A glutamate on a strand is the feature to watch on this target, the sensory rhodopsin transducer from Terrabacteria group bacterium ANGP1, whose sequence may be a single domain. Around it lie arginines, a histidine, and a stretch of proline, glycine and small or greasy residues. The binder is a nanobody. Every effect on binding described here comes from a computed view of the interface, not from an experiment, and the structures are modelled too.

Target sequence: MHSEGALTWYIPDAYLPAGGSGPLVGHEAICVLNTSDERAHIEVDFYFEDREPHPGVAFSVGPRRTLHVRTDRPHMLGGFAVPRQVPYAMRVRASVPVVVQYSRMDVTQPNLTLMTCVAYAGR

Starting nanobody: QVQLVESGGGSVQAGGSLRLSCAASGRTDSIMRMAWFRQAPGKERENVAVINLIFDRTYYAESVKGRFTISRDNAKNTVYLQMNSLKPEDTAVYYCAALTIDSPGNLGESSFQYWGQGTQVTVSS

This is the structural model for those sequences.
């Protein structure tokens, strides 16, 4: 009775960089893969070093679909605006097992940087 | 469409209790969250309590934690707000609100698509 993915995921190191001055805009993405036949309901809680958490941001991913949620786009986060240049973390909880990946593109330097990691799966 | 009807409001002395009910009808299988908001005269409407019907997860405003409890009756599409240890500061019109499964959202009022007409709660000293 092992499912694909997990119900809880953690991204302990998140950071929305400054947008930059060029044609590429700095951003982050939370990528959620739902391989199941049911809609995945997602809740994200945002944790900060120096302020209270912002809990309960919700969205969903249809059956057998992926969704890439950009943290620089408040409408994708139900109106929540992630502050730029502030270290934070996320807990991602799902109603069915999913797989979660995090990425960040930083364009503040002449040598653009990208990073991606699969989030940490909880139990 | 979803329709929400609140009931259970009224007047009570400080320290007393009331239980509000919110009955949902229409496409109730599409509801992901239900919430109670309140608005005191001259103030902005504020979130009081939220229940996520998918996870059975609850959230409370700091001002009501330990005093108010949001709950649901799965069989009747009804959400309750049990309000204990009431204070004059709790006097407000209380509104039920709902968010459907196909919308991104947060705990703020702008995320909720459907609203009841409100029920008055008055707490006298």
């Amino acid at each position: 009775m092992h499912s694909e993915g997990a119900l809880t995921w953690y991204i302990p190191d998140a950071y929305l960089p400054a947008g930059g001055s060029g044609p590429l805009v700095g951003h982050e993405a939370i990528c959620v893969l739902n391989t199941s036949d049911e809609r995945a309901h997602i809740e994200v809680d945002f944790y900060f070093e120096d302020r209270e958490p912002h809990p309960g941001v919700a969205f969903s991913v249809g059956p057998r679909r992926t969704l890439h949620v950009r943290t620089d786009r408040p409408h994708m986060l139900g109106g929540f605006a992630v502050p730029r240049q502030v270290p934070y973390a996320m807990r991602v909880r799902a109603s069915v097992p999913v797989v979660v990946q995090y990425s960040r593109m930083d364009v503040t330097q002449p040598n653009l940087t990208l990073m991606t990691c699969v989030a940490y799966a909880g139990r | 469409q979803v329709q929400l009807v609140e009931s259970g409001g009224g007047s009570v002395q400080a320290g007393g209790s009331l239980r509000l009910s919110c009955a949902a009808s229409g496409r109730t299988d599409s509801i992901m969250r239900m919430a109670w908001f309140r608005q005191a005269p001259g103030k902005e409407r504020e979130n009081v309590a939220v229940i996520n019907l998918i996870f059975d997860r609850t959230y409370y405003a700091e001002s009501v934690k330990g005093r108010f409890t949001i709950s649901r009756d799965n069989a009747k599409n009804t959400v309750y707000l049990q309000m204990n240890s009431l204070k004059p500061e709790d006097t407000a019109v209380y509104y039920c609100a709902a968010l459907t499964i196909d919308s991104p959202g947060n705990l703020g009022e702008s995320s909720f698509q459907y609203w009841g007409q409100g029920t008055q709660v008055t707490v006298s000293s």

Residues are numbered sequentially along each chain, not by an antibody scheme. The glutamate is the target's Glu43. In the starting model, the binder's Arg33 (CDR1) and Arg57 (CDR2) form salt bridges with it, and Asn52 and Tyr59 (CDR2) hydrogen-bond to it. Ile54 and Phe55 (CDR2) pack nearby on His41. CDR3 runs along the target's Ala58, Ser60 and Gly78.

### N52K

Variant N52K is predicted to be strongly affinity-lowering. In the starting design, Asn52 in CDR2 hydrogen-bonds to the target's Glu43. With lysine, the model finds no reliable placement for the binder, so there are no new contacts to read. A positive charge might seem welcome beside Glu43, but two binder arginines already serve it, and the longer lysine probably fits poorly among them. Asn52 stays.

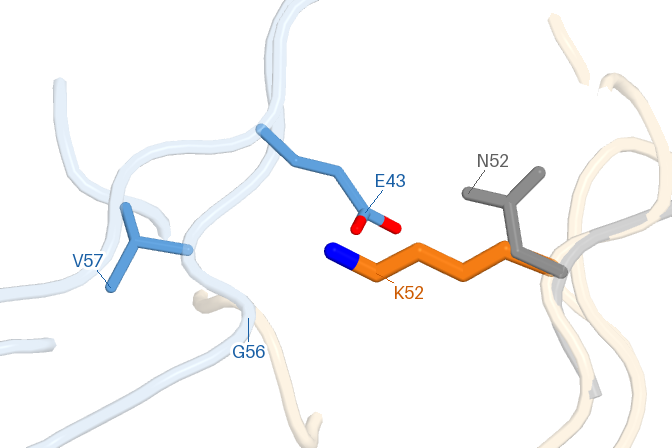
N52K laid onto the earlier design's pose, with the old side chain gray, the new one orange, and the target's Glu43, Gly56 and Val57 blue. The close-ups each come from a single predicted structure, whose polar contacts are dashed; some don't hold up in repeat predictions, and the text doesn't count them.

### I54Y

For binding to the target, I54Y is predicted to be beneficial. Residue 54, in CDR2, rests on the target's His41 both before and after the change. Around it, Met32 shifts from Ala58 to His41 and Phe59, and Phe55 gains Arg93, while Arg57 loses its packing on Arg93 and Ile101 its packing on His41. The likely gain is tyrosine's larger aromatic face against the histidine. I54Y is carried forward.

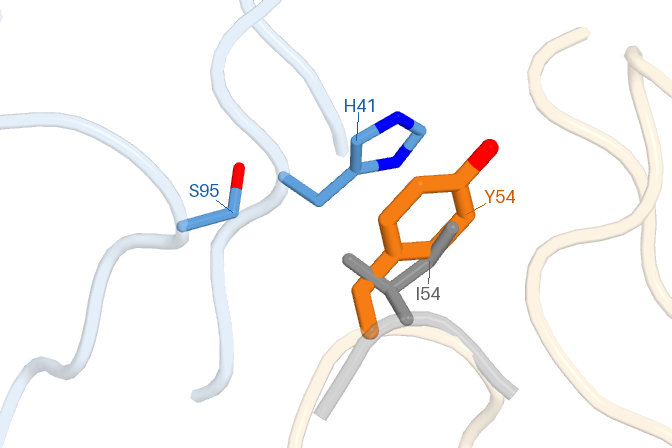
I54Y beside the target's His41 and Ser95.

### G105L

Computationally, the binder carrying G105L is expected to bind far less favorably than the current lead. Gly105 sits in CDR3, where its backbone hydrogen-bonds to the backbone of the target's Ala58. Once leucine is there, the modelled complex can no longer be trusted. Glycine has no side chain, so the added bulk probably has no room where the two chains run this close. The lead is unchanged.

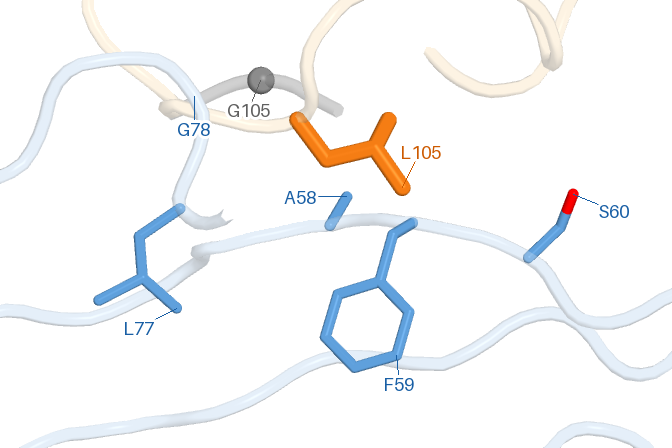
G105L laid onto the earlier design's pose, with the target's Ala58, Phe59, Ser60, Leu77 and Gly78.

### R57E

According to the prediction, the R57E variant binds the target much worse than the current lead. Arg57 in CDR2 has mixed surroundings: it forms salt bridges with the target's Glu43 and Asp45 but lies close to Arg91 and Arg93, which share its charge. Glutamate inverts the picture, pairing with the arginines and facing the two acids. Either charge has an unfavorable neighbor, though the contacts don't show why this version fares so much worse. Arg57 is kept.

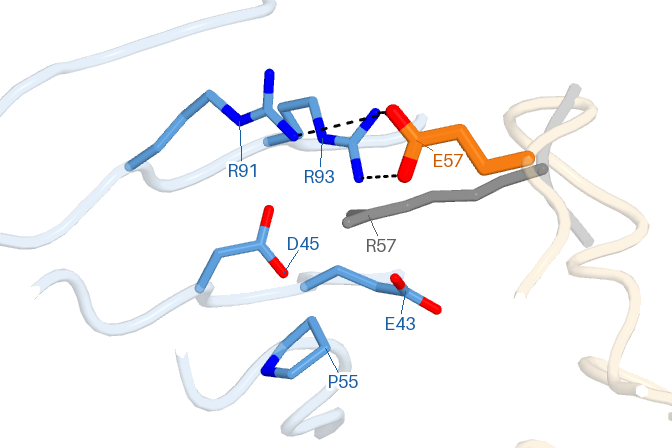
R57E among the target's Glu43, Asp45, Pro55, Arg91 and Arg93.

### L107V

Variant L107V is predicted to be strongly affinity-lowering. Leu107, in CDR3, makes only marginal contact with the target's Pro55 and Gly56, yet valine leaves the model without a dependable pose. The listed contacts are too slight to explain so large a drop; the shorter side chain may support the loop less well. Leu107 remains in the lead.

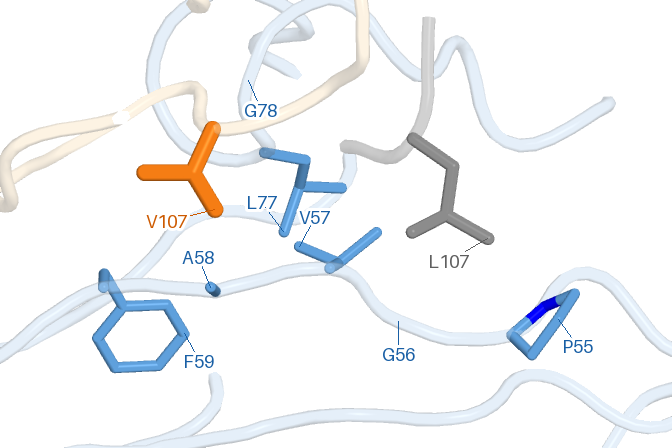
L107V laid onto the earlier design's pose, with the target's Pro55, Gly56, Val57, Ala58, Phe59, Leu77 and Gly78.

### P104L/S111D

For binding to the target, P104L/S111D is predicted to be strongly detrimental. Both residues are in CDR3. Pro104 packs against the target's Met76 and Gly78, and the Ser111 side chain hydrogen-bonds to the backbone of Gly78. With both replaced, the binder's placement becomes uncertain. Leucine may give up proline's rigidity and aspartate adds a charge, but the pair was changed together, so neither can be blamed alone. Neither mutation is kept.

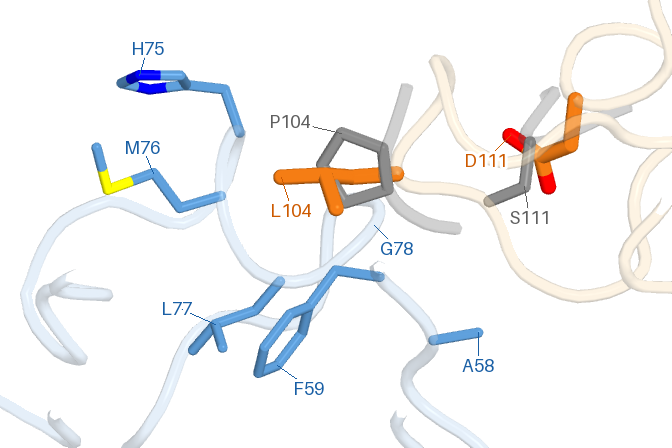
P104L/S111D near the target's Ala58, Phe59, His75, Met76, Leu77 and Gly78.

### R33K

Computationally, the binder carrying R33K is expected to bind far less favorably than the current lead. Arg33 in CDR1 does several jobs: a salt bridge with the target's Glu43, a side-chain hydrogen bond to the backbone of Gly56, and packing on that same glycine. Lysine keeps the positive charge, but the predicted docking falls apart. Charge alone is evidently not enough in the model; arginine's broader head group, with more hydrogen-bonding capacity, is the probable difference. Arg33 stays.

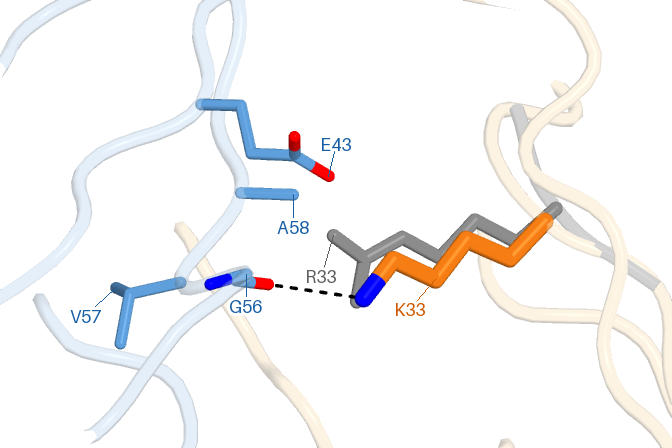
R33K with the target's Glu43, Gly56, Val57 and Ala58.

### R57V

According to the prediction, the R57V variant binds the target better than the current lead. The CDR2 arginine had salt bridges with the target's Glu43 and Asp45 at the price of sitting near Arg91 and Arg93. Valine gives up both and packs on Glu43 and Arg93 instead. Met32 regains Ala58, Tyr59 packs on Glu43, and Leu107 packs on Gly56, while Ser111 loses its hydrogen bond to Gly78. A neutral side chain probably suits a spot where either charge meets its like. R57V joins the lead.

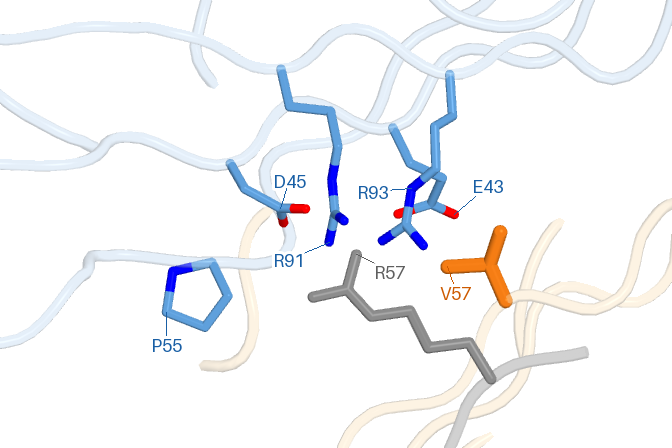
R57V among the target's Glu43, Asp45, Pro55, Arg91 and Arg93.

### F55L/I101Y

Variant F55L/I101Y is predicted to be affinity-enhancing. Residue 55, in CDR2, packs on the target's His41, Glu43, Arg93, Ala94 and Ser95 with either side chain. Residue 101, in CDR3, packs on Arg39 and His41 and keeps its backbone hydrogen bond to Ser60. The one new contact is Asn52 packing on Glu43. These contacts hardly account for the gain, and the two mutations cannot be separated. Both are carried forward.

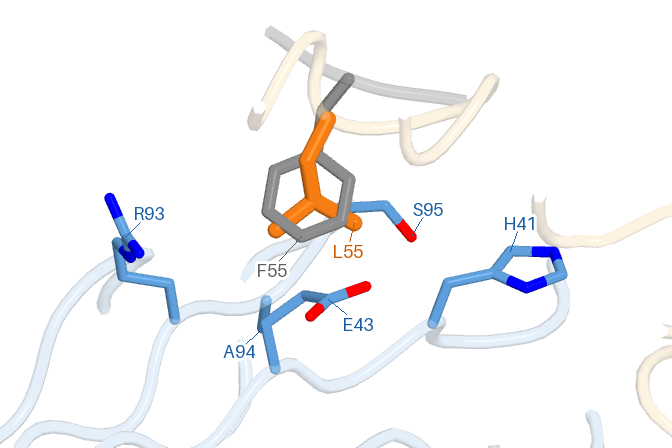
F55L beside the target's His41, Glu43, Arg93, Ala94 and Ser95.

### N106S

For binding to the target, N106S is predicted to be neutral. In CDR3, the Asn106 side chain hydrogen-bonds to the backbone of the target's Gly78. Serine hydrogen-bonds to His54 instead, and Pro104 loses its packing on Gly78. One polar contact replaces another, which may be why the balance barely moves. The lead keeps Asn106.

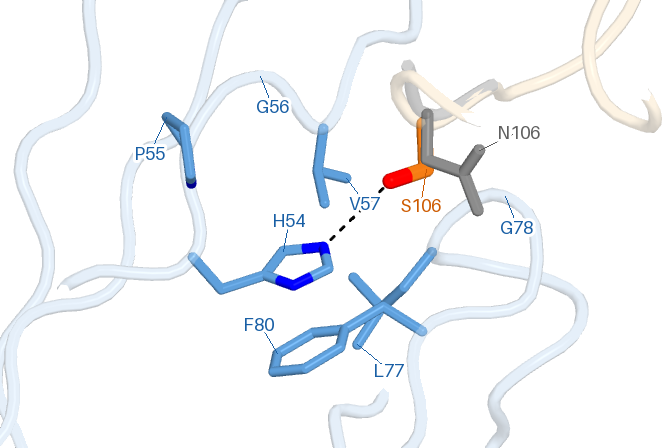
N106S near the target's His54, Pro55, Gly56, Val57, Leu77, Gly78 and Phe80.

### L55W

Computationally, the binder carrying L55W is expected to bind far less favorably than the current lead. Tryptophan, in CDR2, keeps all of Leu55's contacts with the target and adds Ile42. The cost shows next door: Val57 loses Glu43 and Arg93, and Arg33 loses its packing on Ala58. The large ring system probably crowds its neighbors, so more contact at one position doesn't mean a better interface. Leu55 stays.

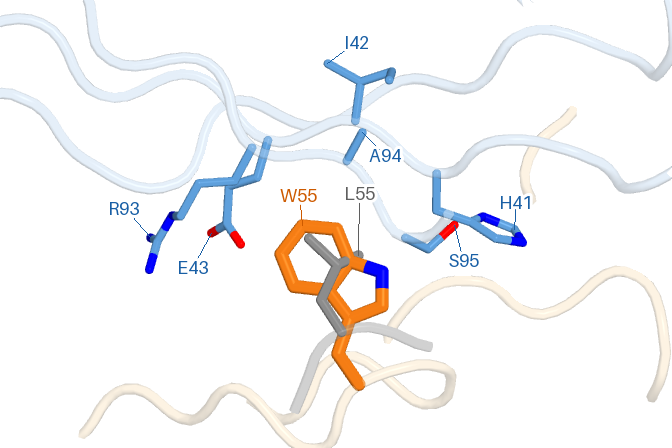
L55W beside the target's His41, Ile42, Glu43, Arg93, Ala94 and Ser95.

### Y54I

According to the prediction, the Y54I variant binds the target worse than the current lead. This restores the original CDR2 isoleucine in an otherwise improved design. It still packs on the target's His41, but Met32 loses His41 and Phe59, and Arg33 loses Ala58. The result mirrors the earlier exchange at this position, again consistent with a preference for an aromatic ring by the histidine. Tyr54 is retained.

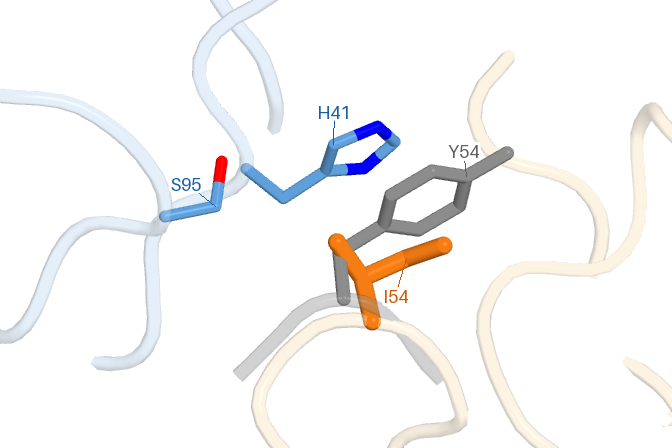
Y54I beside the target's His41 and Ser95.

### G105H

Variant G105H is predicted to be strongly affinity-lowering. Here the CDR3 backbone keeps its hydrogen bond to the backbone of the target's Ala58, so losing that bond is not the problem. Packing suffers elsewhere: Arg33 on Ala58, Val57 on Glu43 and Pro104 on Gly78. As with leucine, the likely fault is a side chain where there is little space for one. Gly105 remains.

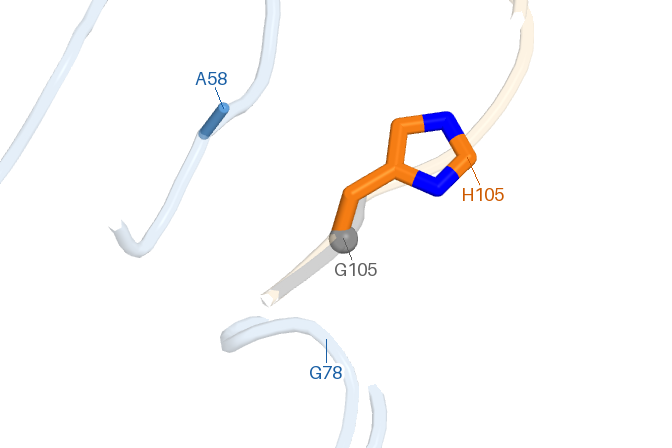
G105H near the target's Ala58 and Gly78.

### L107E

For binding to the target, L107E is predicted to be strongly detrimental. In the lead, CDR3's Leu107 packs on the target's Pro55 and Gly56. Glutamate holds no lasting contact and the whole pose shifts, costing Leu55 its packing on His41, Tyr59 its packing on Glu43, and Tyr101 its backbone hydrogen bond to Ser60. A charged side chain is probably a poor replacement for a greasy one here. Leu107 is kept.

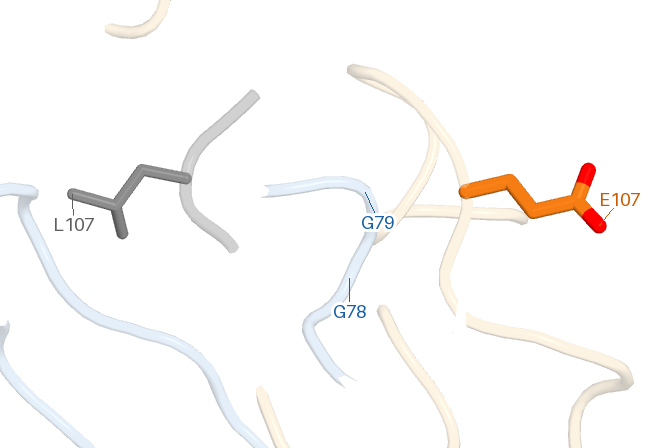
L107E near the target's Gly78 and Gly79, with the old binder laid onto the new pose.

### G105Y

Computationally, the binder carrying G105Y is expected to bind far less favorably than the current lead. The CDR3 glycine gives way to a large aromatic residue, and the model no longer commits to a pose, leaving the backbone pairing with the target's Ala58 in doubt. Bulk is again the simplest explanation. The lead stands.

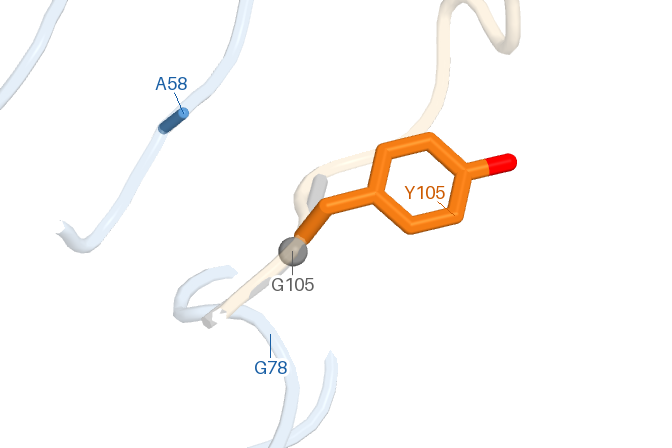
G105Y near the target's Ala58 and Gly78.

### Y54E/S103R

According to the prediction, the Y54E/S103R variant binds the target worse than the current lead. Glu54 in CDR2 still packs on the target's His41, but Val57 loses Glu43. In CDR3, Ser103 only grazes Ala58, and arginine finds no stable partner. Losing the aromatic ring may matter, but with two mutations made together the blame can't be assigned. Neither is adopted.

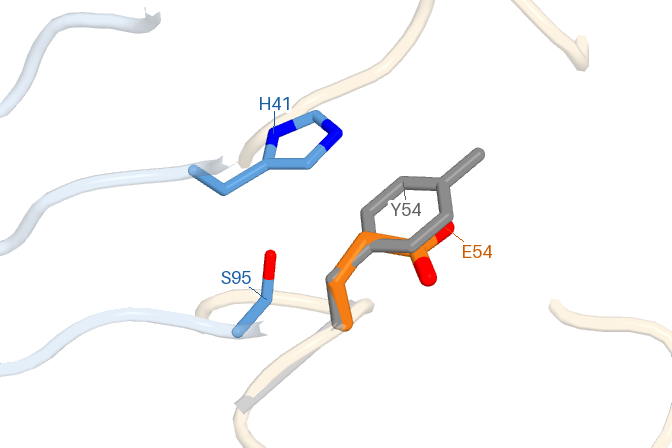
Y54E beside the target's His41 and Ser95.

### Y59G

Variant Y59G is predicted to be strongly affinity-lowering. Tyr59 in CDR2 hydrogen-bonds to the target's Glu43 and packs on Glu43, Pro55 and Gly56. Glycine removes the entire side chain, and no trustworthy arrangement of the complex emerges. Losing both the polar and the packing contacts is the likely reason. Tyr59 stays.

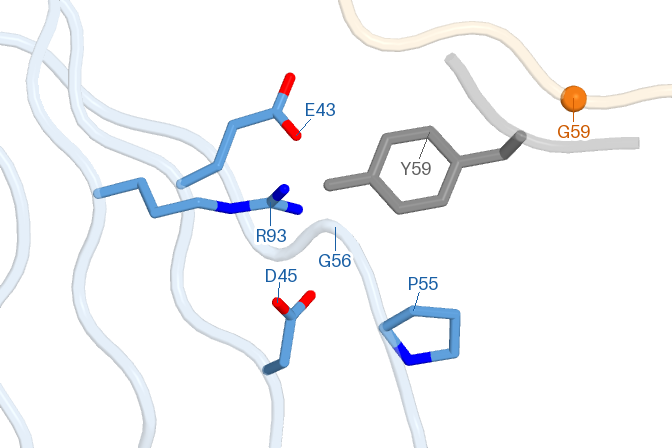
Y59G with the target's Glu43, Asp45, Pro55, Gly56 and Arg93.

### N106T

For binding to the target, N106T is predicted to be beneficial. The CDR3 asparagine's hydrogen bond to the backbone of the target's Gly78 disappears, and threonine packs on Gly78 and Phe80 instead. Serine, lacking threonine's methyl group, made no such packing and brought no gain, so that small greasy addition is the probable advantage. N106T is carried forward.

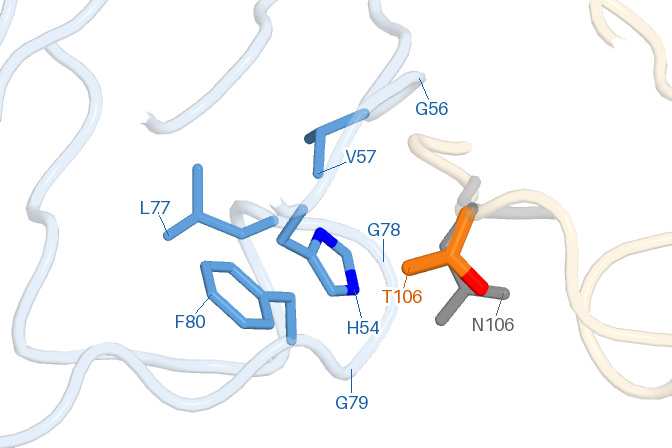
N106T near the target's His54, Gly56, Val57, Leu77, Gly78, Gly79 and Phe80.

### The final design

The best design carries I54Y, R57V, F55L/I101Y and N106T. It is predicted to bind far better than the starting nanobody, with a confidently modelled interface.

Final nanobody: QVQLVESGGGSVQAGGSLRLSCAASGRTDSIMRMAWFRQAPGKERENVAVINLYLDVTYYAESVKGRFTISRDNAKNTVYLQMNSLKPEDTAVYYCAALTYDSPGTLGESSFQYWGQGTQVTVSS

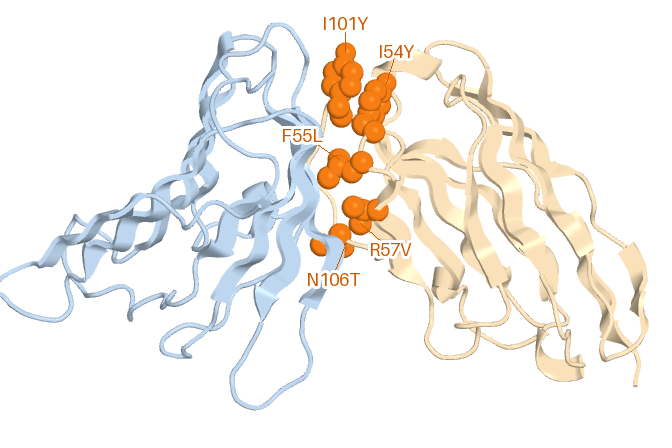
The whole final complex, with the target pale blue, the binder pale orange, and the side chains that differ from the start shown as orange spheres.

### What this target wants from a binder

The predictions favor surrounding the target's Glu43 with a precise set of partners: Arg33, which lysine cannot replace, plus Asn52 and Tyr59. More positive charge is not automatically better. At position 57, between acids and arginines, neutral valine is preferred to either charge.

Beside His41, they favor tyrosine at position 54 over isoleucine; glutamate also did worse, though only alongside S103R. Position 55 suits a medium-sized greasy residue, and tryptophan is best avoided. Whether Leu55 or Tyr101 drives their shared gain remains open.

In CDR3, position 105 should stay glycine, since leucine, histidine and tyrosine all fare much worse. Leu107 should stay too, as both a shorter and a charged replacement fail in the model. Position 106 favors threonine, which packs on Gly78 and Phe80, over asparagine or serine. Pro104 and Ser111 are safest left alone, though they were only tested together, and Ser111 no longer touches the target in the final model.